Researcher: The target is the ChrR-like cupin domain-containing protein from Microbulbifer sp. A4B17.

Target sequence: MVILFKLKKGLGLHSHYHSGFTTAHTIQGKWIYKEKPENVFIPGSFDLEYPGTMHTVEILSEEPVLMFARIQGGFLFVDDMENGNIEMYQDAFYFYSEAKEYYEKSNREMLSHLHKISIASEKSLT

Starting minibinder sequence: SKEDEKKIKSIIKQLIELSDNLSLAQSKGTALVTLYDDNGNKLEEKELTAEEVHKVFTEKAEKLKSLPDAVPKKEEDGEEIYLGNEENLQ

Backbone model:
Amino acid sequence: MVILFKLKKGLGLHSHYHSGFTTAHTIQGKWIYKEKPENVFIPGSFDLEYPGTMHTVEILSEEPVLMFARIQGGFLFVDDMENGNIEMYQDAFYFYSEAKEYYEKSNREMLSHLHKISIASEKSLT
Amino acid sequence: SKEDEKKIKSIIKQLIELSDNLSLAQSKGTALVTLYDDNGNKLEEKELTAEEVHKVFTEKAEKLKSLPDAVPKKEEDGEEIYLGNEENLQ
């Protein structure tokens, strides 16, 4: 799935891990993983996250962080880094449901490329 | 509108391609980047540094945000803009 994040200071990403590979490009702002604060992400930074990597995103800049993310699978949010108990997951199904609710409440037509939950008989792309 | 939907899909595809090019330019110094207009028409191909790829990427991301159908209108900050599944943009 593809997501454009806008993250405000104090509203980073709670402790989570990825069920698949994730890439992130920082467009605007400044942020870190709390677990490795010496590595600072700035505009132009590229980040690759492997499956099972756990971390916490903290926003350092006063301006919001803008980040383009390509995510295989989704986010598994945990209670804390020590326990690692899964409390919530956010995959393409979660984000589709959030978008659908938004368009419905706004009386706007949902874009055609956002509709798909493929259940069966989708042709393989090679 | 259908015109805006085509433009939004085109820009998202371009962002995905620029994401790959940025990764390549960071690992190899430059990447050969195809530049497109907002409708997906090829303008040129150029060898770009990671900084140059990031500049193009930023411009396209700002254009996408300016399109009203592409972005959920929320009053609070910390929004996630779901852009779809890459397979569904083909």

Modeller: The structures and binding effects here are all model predictions, and experiments might show something different.

Researcher: The first round is Y82F, in the binder's third strand. The tyrosine rests against target F95, Y96 and L114. Does its hydroxyl matter?

Modeller: Predicted binding is essentially unchanged, so the baseline stays. Phenylalanine keeps those neighbours and also meets target A99, suggesting that the ring does the work in this hydrophobic patch.

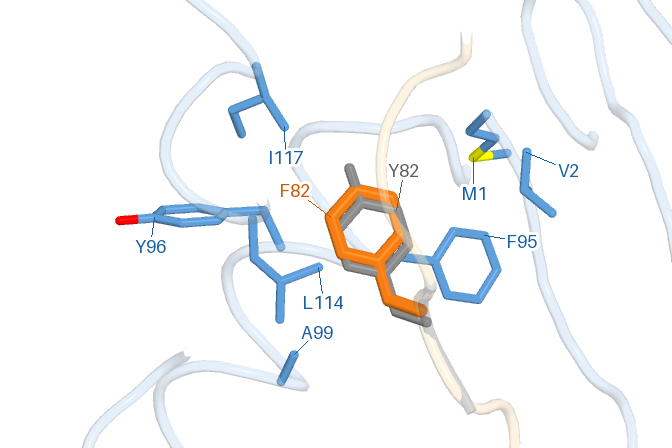
Y82F near target F95, Y96, A99 and L114, with the old side chain gray, the new one orange and target residues blue. These views use one predicted model apiece and draw its polar contacts as dashes; the text counts only contacts that most of the models share.

Researcher: What about I16F? This isoleucine in the binder's first helix touches target V2, and its backbone hydrogen-bonds to target R70.

Modeller: It is computed to be unfavorable and is dropped. The phenylalanine cannot be placed reliably, so there are no contacts to explain the result.

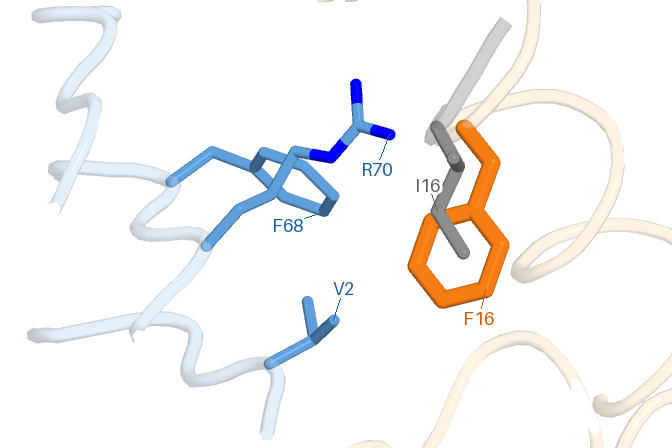
I16F beside target V2, F68 and R70.

Researcher: Next is N88S, in the binder's tail, where asparagine only grazes target H113 and K116.

Modeller: That is a predicted gain, and it becomes the baseline. Serine hydrogen-bonds to the backbone of target H113 and lies against K116. The shorter polar side chain probably fits closer, helping to fasten the tail.

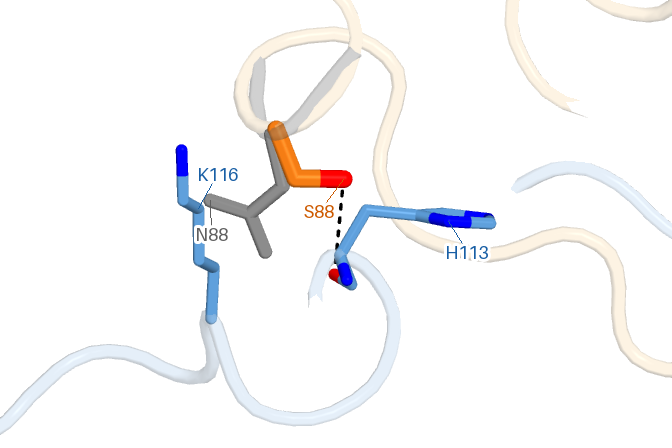
N88S with target H113 and K116.

Researcher: And D20E+L22Y, both in the first helix? The aspartate forms a salt bridge with target R70, while the leucine contacts target H25 and F46.

Modeller: The pair is predicted to weaken binding and is set aside. Glutamate keeps the bridge. Tyrosine adds a hydrogen bond to the backbone of target G44, but binder Q26 loses its own bond there. The ring may simply displace an existing partner, though neither change can be blamed individually.

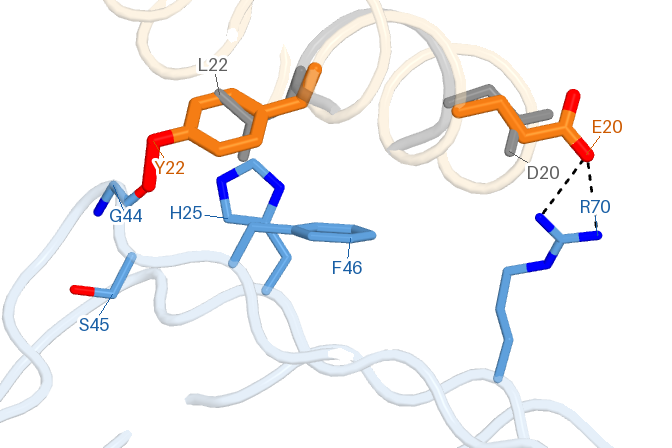
D20E+L22Y with target H25, G44, F46 and R70.

Researcher: How does K9E+I16N fare? In the same helix, the lysine leans on target H113 and the isoleucine on target V2.

Modeller: It gives a large predicted loss, and the baseline stands. Glutamate still meets H113, but asparagine gives up V2, making only a backbone hydrogen bond to target R70. Losing that hydrophobic contact is a plausible cause, although the charge reversal could contribute.

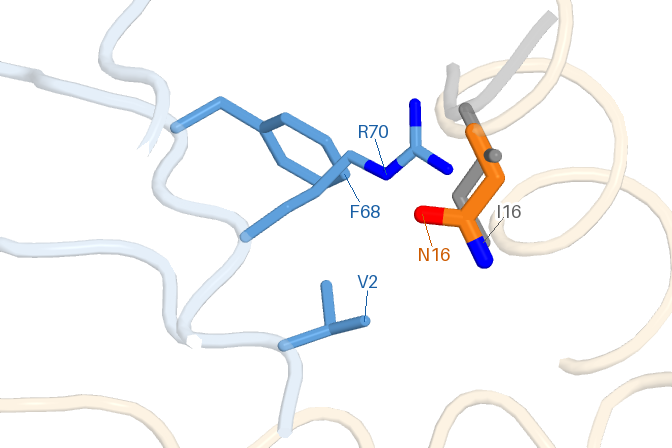
I16N, from K9E+I16N, near target V2, F68 and R70.

Researcher: Take E80Q, in the third strand. The glutamate lies against target F5 and F95.

Modeller: This is predicted to destabilize the complex, so glutamate stays. Glutamine touches the same rings, and a few contacts shift elsewhere, but nothing clearly accounts for the loss.

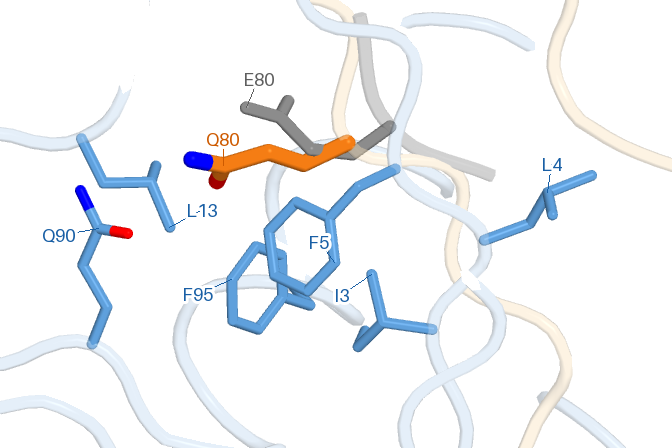
E80Q with target F5 and F95.

Researcher: What happens with S23E, where a serine in the first helix meets target F46?

Modeller: The result is a predicted loss, and it is discarded. Glutamate still touches F46. A larger, charged group may be costly beside an aromatic face, where it could shed water without finding an opposite charge.

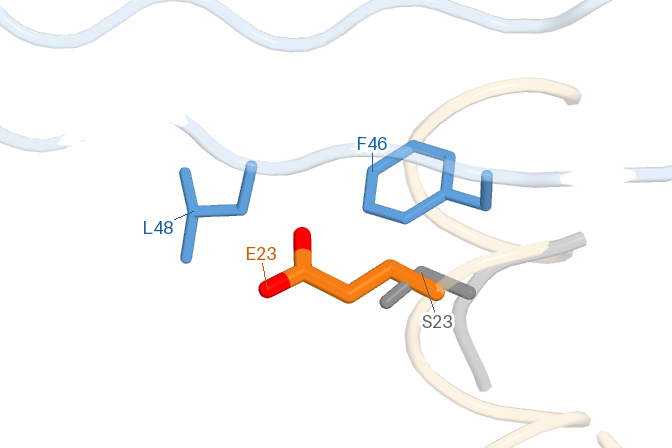
S23E next to target F46 and L48.

Researcher: Now L43I+P72F. The leucine, in the binder's second strand, has no lasting target contact. The loop proline touches target Y102 and Y103, and its backbone bonds to target R108.

Modeller: Together they are computed to be unfavorable and are not kept. Isoleucine also stays off the interface. Phenylalanine meets target E98, A99 and Y102 but loses Y103 and R108. Proline's rigidity may help shape this loop, though an effect of L43I on the binder's fold cannot be excluded.

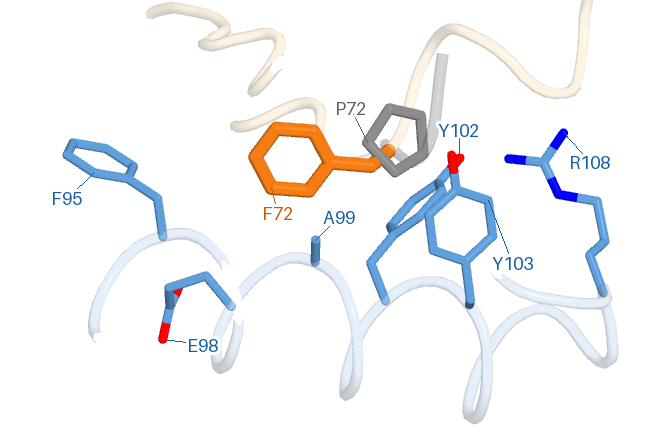
P72F, from L43I+P72F, near target E98, A99, Y102, Y103 and R108.

Researcher: What of K9V, replacing the first-helix lysine that leans on target H113?

Modeller: It is computed to be about neutral, leaving the baseline as it is. Valine maintains the contact, and binder E5 gains hydrogen bonds to H113. The positive charge seems dispensable, which hints that I16N drove the earlier paired loss, although valine cannot tell us how glutamate behaves.

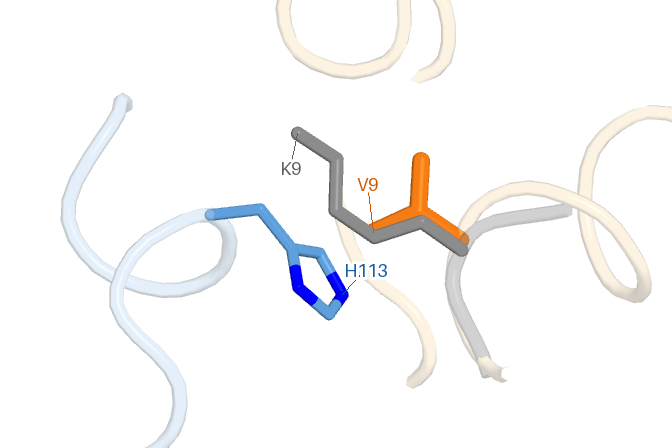
K9V beside target H113.

Researcher: Then S19Y. This serine in the first helix faces target F68.

Modeller: Binding is predicted to weaken, so we keep serine. Tyrosine reaches target T23, A24, H25, F46, F68 and R70, with hydrogen bonds to the first two. However, binder L22 loses target F46, and binder K65 comes near the like charge of target K6. The bulky ring probably disturbs the surrounding fit more than its contacts repay.

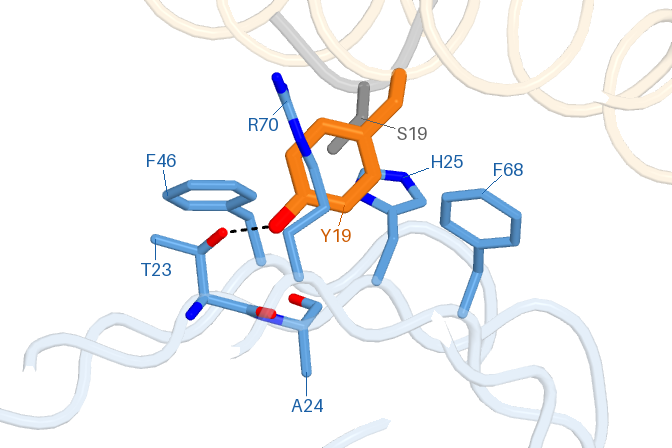
S19Y among target T23, A24, H25, F46, F68 and R70.

Researcher: One helical turn away is L15K. The leucine also sits against target F68.

Modeller: That is computed to be strongly unfavorable and is rejected. The lysine's placement is too uncertain to describe, but putting a charge into a hydrophobic contact is a likely penalty.

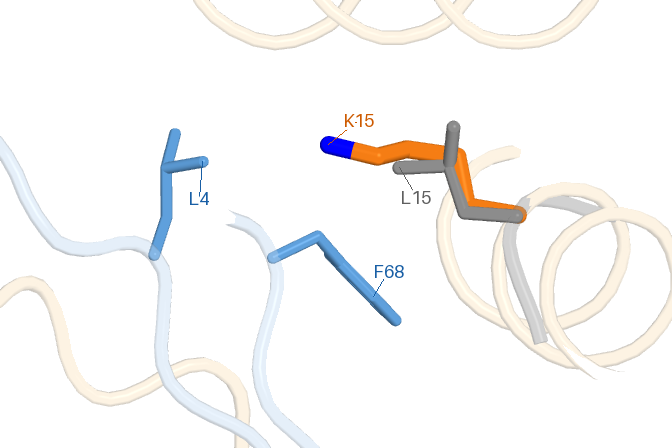
L15K near target L4 and F68.

Researcher: How about I16A+E79R? The helix isoleucine contacts target V2, and the third-strand glutamate pairs backbone to backbone with target K6.

Modeller: The predicted loss is large, and neither is carried forward. Alanine loses V2 and only brushes target F68 and R70. Arginine reaches target F5 and L7 and hydrogen-bonds to Q90, but the K6 pairing disappears. Either a gap beside V2 or a loosened strand could be responsible.

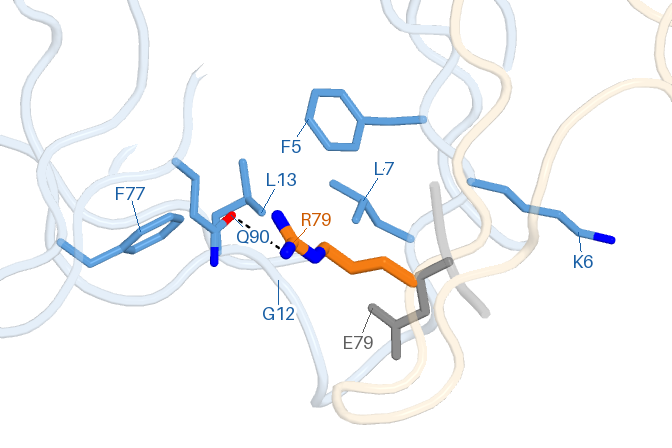
E79R, from I16A+E79R, with target F5, K6, L7 and Q90.

Researcher: Consider P68G, in the loop after the binder's second helix. The proline's backbone hydrogen-bonds to target R108.

Modeller: It is predicted to destabilize the complex, so proline remains. Glycine makes no persistent contact. Binder D69 picks up R108 but loses its bond to target Y103. The added flexibility probably leaves the loop less well positioned.

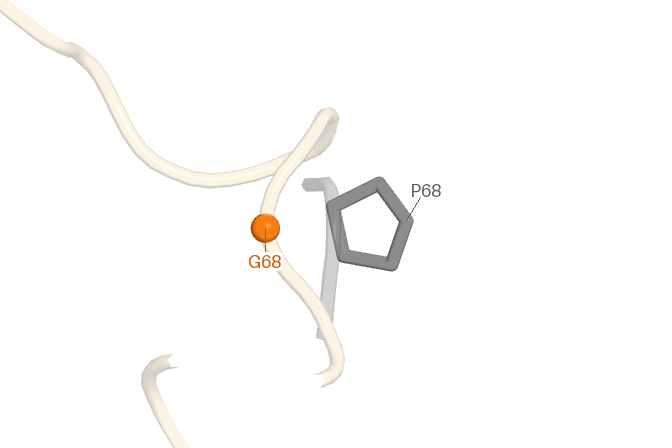
P68G, with no target residue close enough to be drawn.

Researcher: And L83I? This third-strand leucine touches target V2 and F68, while its backbone bonds to target V2 and H113.

Modeller: The swap is computed to be unfavorable and is dropped. Only the backbone pairing with V2 survives. Isoleucine is just as hydrophobic, but it branches nearer the backbone, apparently a poorer shape for this spot.

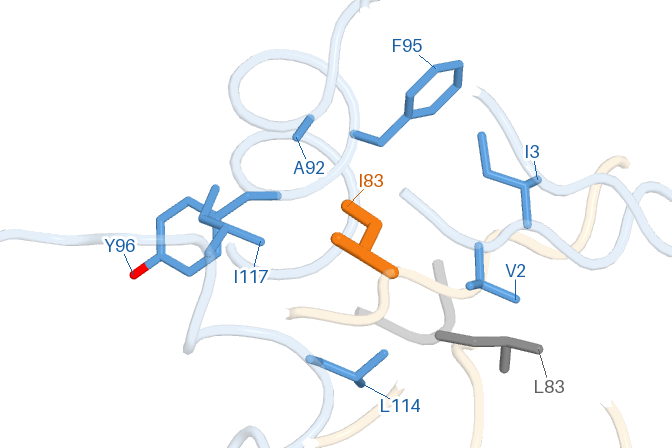
L83I near target V2, I3, F95 and L114.

Researcher: Next comes L22M+E79S. The helix leucine contacts target H25 and F46, and the strand glutamate pairs with the backbone of target K6.

Modeller: This combination is predicted to strengthen binding, and both changes enter the baseline. Methionine and serine preserve those interactions, and binder D77 gains contact with target K8, while binder S19 and Q26 lose contacts. Flexible methionine may settle more easily, or serine may suit the strand, but the contacts do not settle which matters.

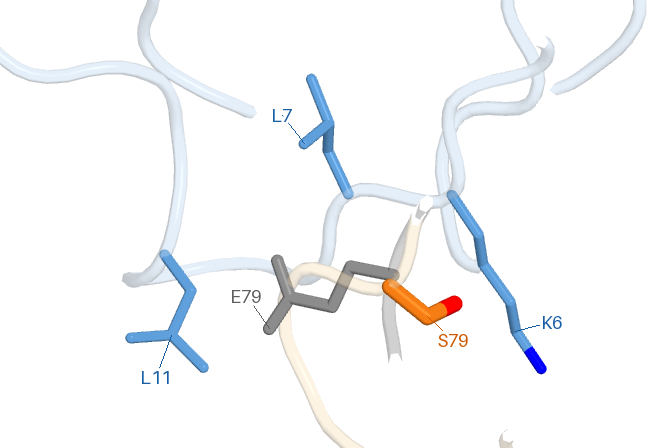
E79S, from L22M+E79S, beside target K6, L7 and L11.

Researcher: What does L15F+E86Q do? The helix leucine meets target F68. The glutamate, in the binder's tail, touches target V2 and forms a salt bridge with target R70.

Modeller: It is predicted to destabilize the complex substantially, and the baseline holds. Phenylalanine retains F68, but glutamine has no stable contact with the target. The lost salt bridge is a reasonable suspect, though crowding by the ring may contribute.

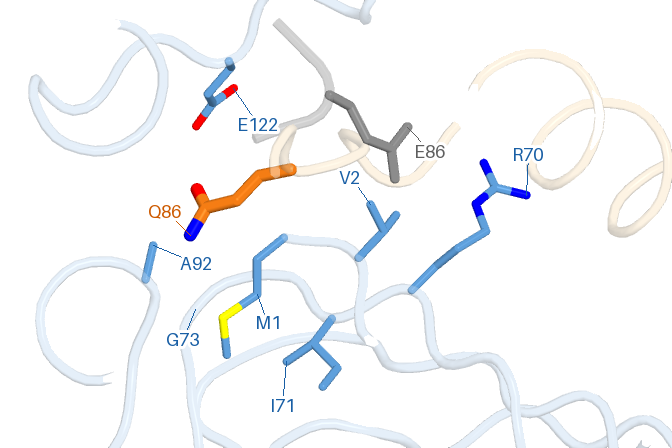
E86Q, from L15F+E86Q, near target V2 and R70.

Researcher: Then K74F, in the loop before the third strand. The lysine lies against target Y102 and hydrogen-bonds to it through its backbone.

Modeller: That is computed to be favorable and joins the baseline. Phenylalanine sits at a different patch, against target L4 and L66, with a backbone bond to target K6. Covering those leucines with a nonpolar ring probably outweighs the contacts that the binder's second helix loses with target I27 and L4.

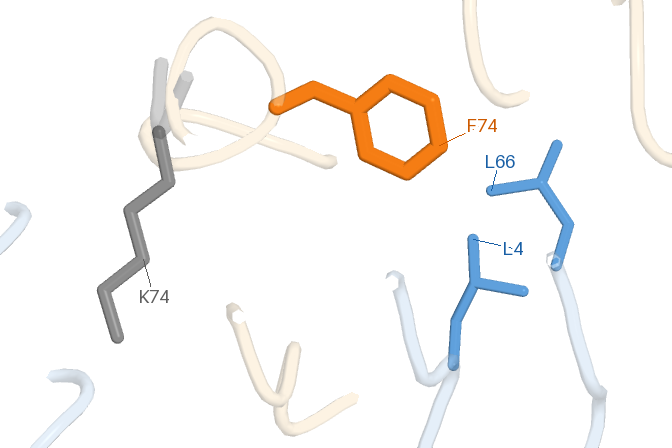
K74F with target L4 and L66, the old binder overlaid on the new pose.

Researcher: What about I8M+D77L? The first-helix isoleucine touches target L111. The loop aspartate forms a salt bridge with target K6 and contacts target K8.

Modeller: This is a predicted loss, so neither is adopted. Methionine keeps L111, but leucine hardly reaches K6, and binder D69 and P72 lose their contacts with target Y103. Removing an acid beside two lysines is the likelier cause, though the pairing leaves that unproven.

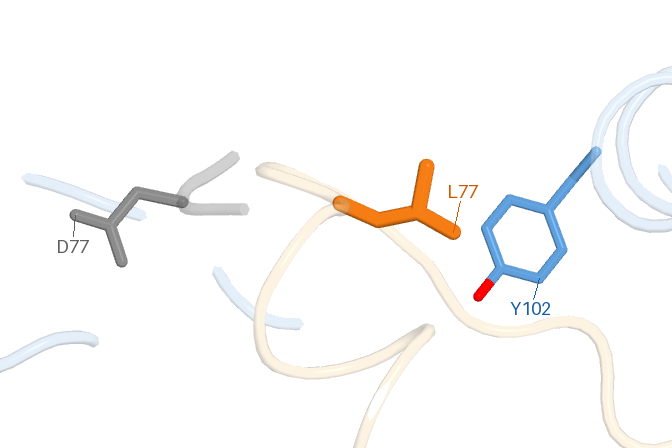
D77L, from I8M+D77L, with target Y102, the old binder overlaid on the new pose.

Researcher: Which design comes out best overall?

Modeller: The one carrying L22M+K74F+E79S+N88S. It shows a large predicted gain over the start, and its interface is modelled with confidence.

Final sequence: SKEDEKKIKSIIKQLIELSDNMSLAQSKGTALVTLYDDNGNKLEEKELTAEEVHKVFTEKAEKLKSLPDAVPKFEEDGSEIYLGNEESLQ

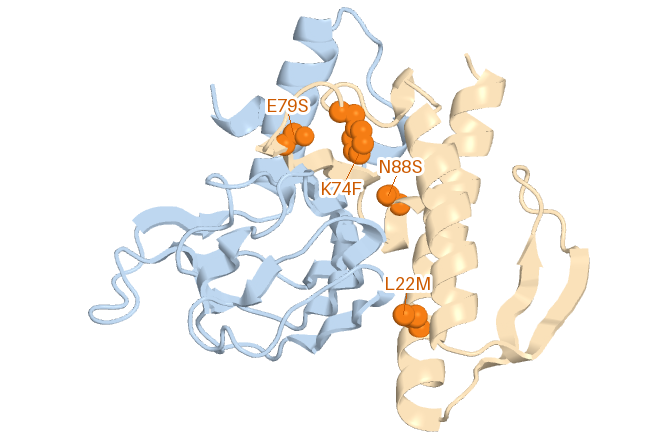
The whole final complex, with the target pale blue, the binder pale orange and side chains that differ from the start as orange spheres.

Researcher: So what does this target want from a binder?

Modeller: The predictions favor a strand, binder residues 78 to 84, paired with the backbone of target V2, L4 and K6. Around it they favor well-fitted hydrophobic side chains: binder L15, I16 and L83 over target V2 and F68, tyrosine or phenylalanine at 82 against target F95 and Y96, and phenylalanine at 74 against target L4 and L66. Binder M22 and F57 cover target H25 and its neighbours.

The best design also keeps acids at binder 20 and 86 facing target R70, and at 77 facing target K6. Glutamate is preferred to glutamine at binder 80, and serine at 79 is retained, though its gain came jointly with M22. Prolines at 68 and 72 appear to steady the loop, while a small polar residue at 88 reaches the backbone of target H113.

The predictions argue against charge at binder 15 or 23, bulky rings at 16 or 19, glycine at 68 and isoleucine at 83. Evidence from paired changes also cautions against small or polar replacements at 16 and against removing the acids at 77 and 86.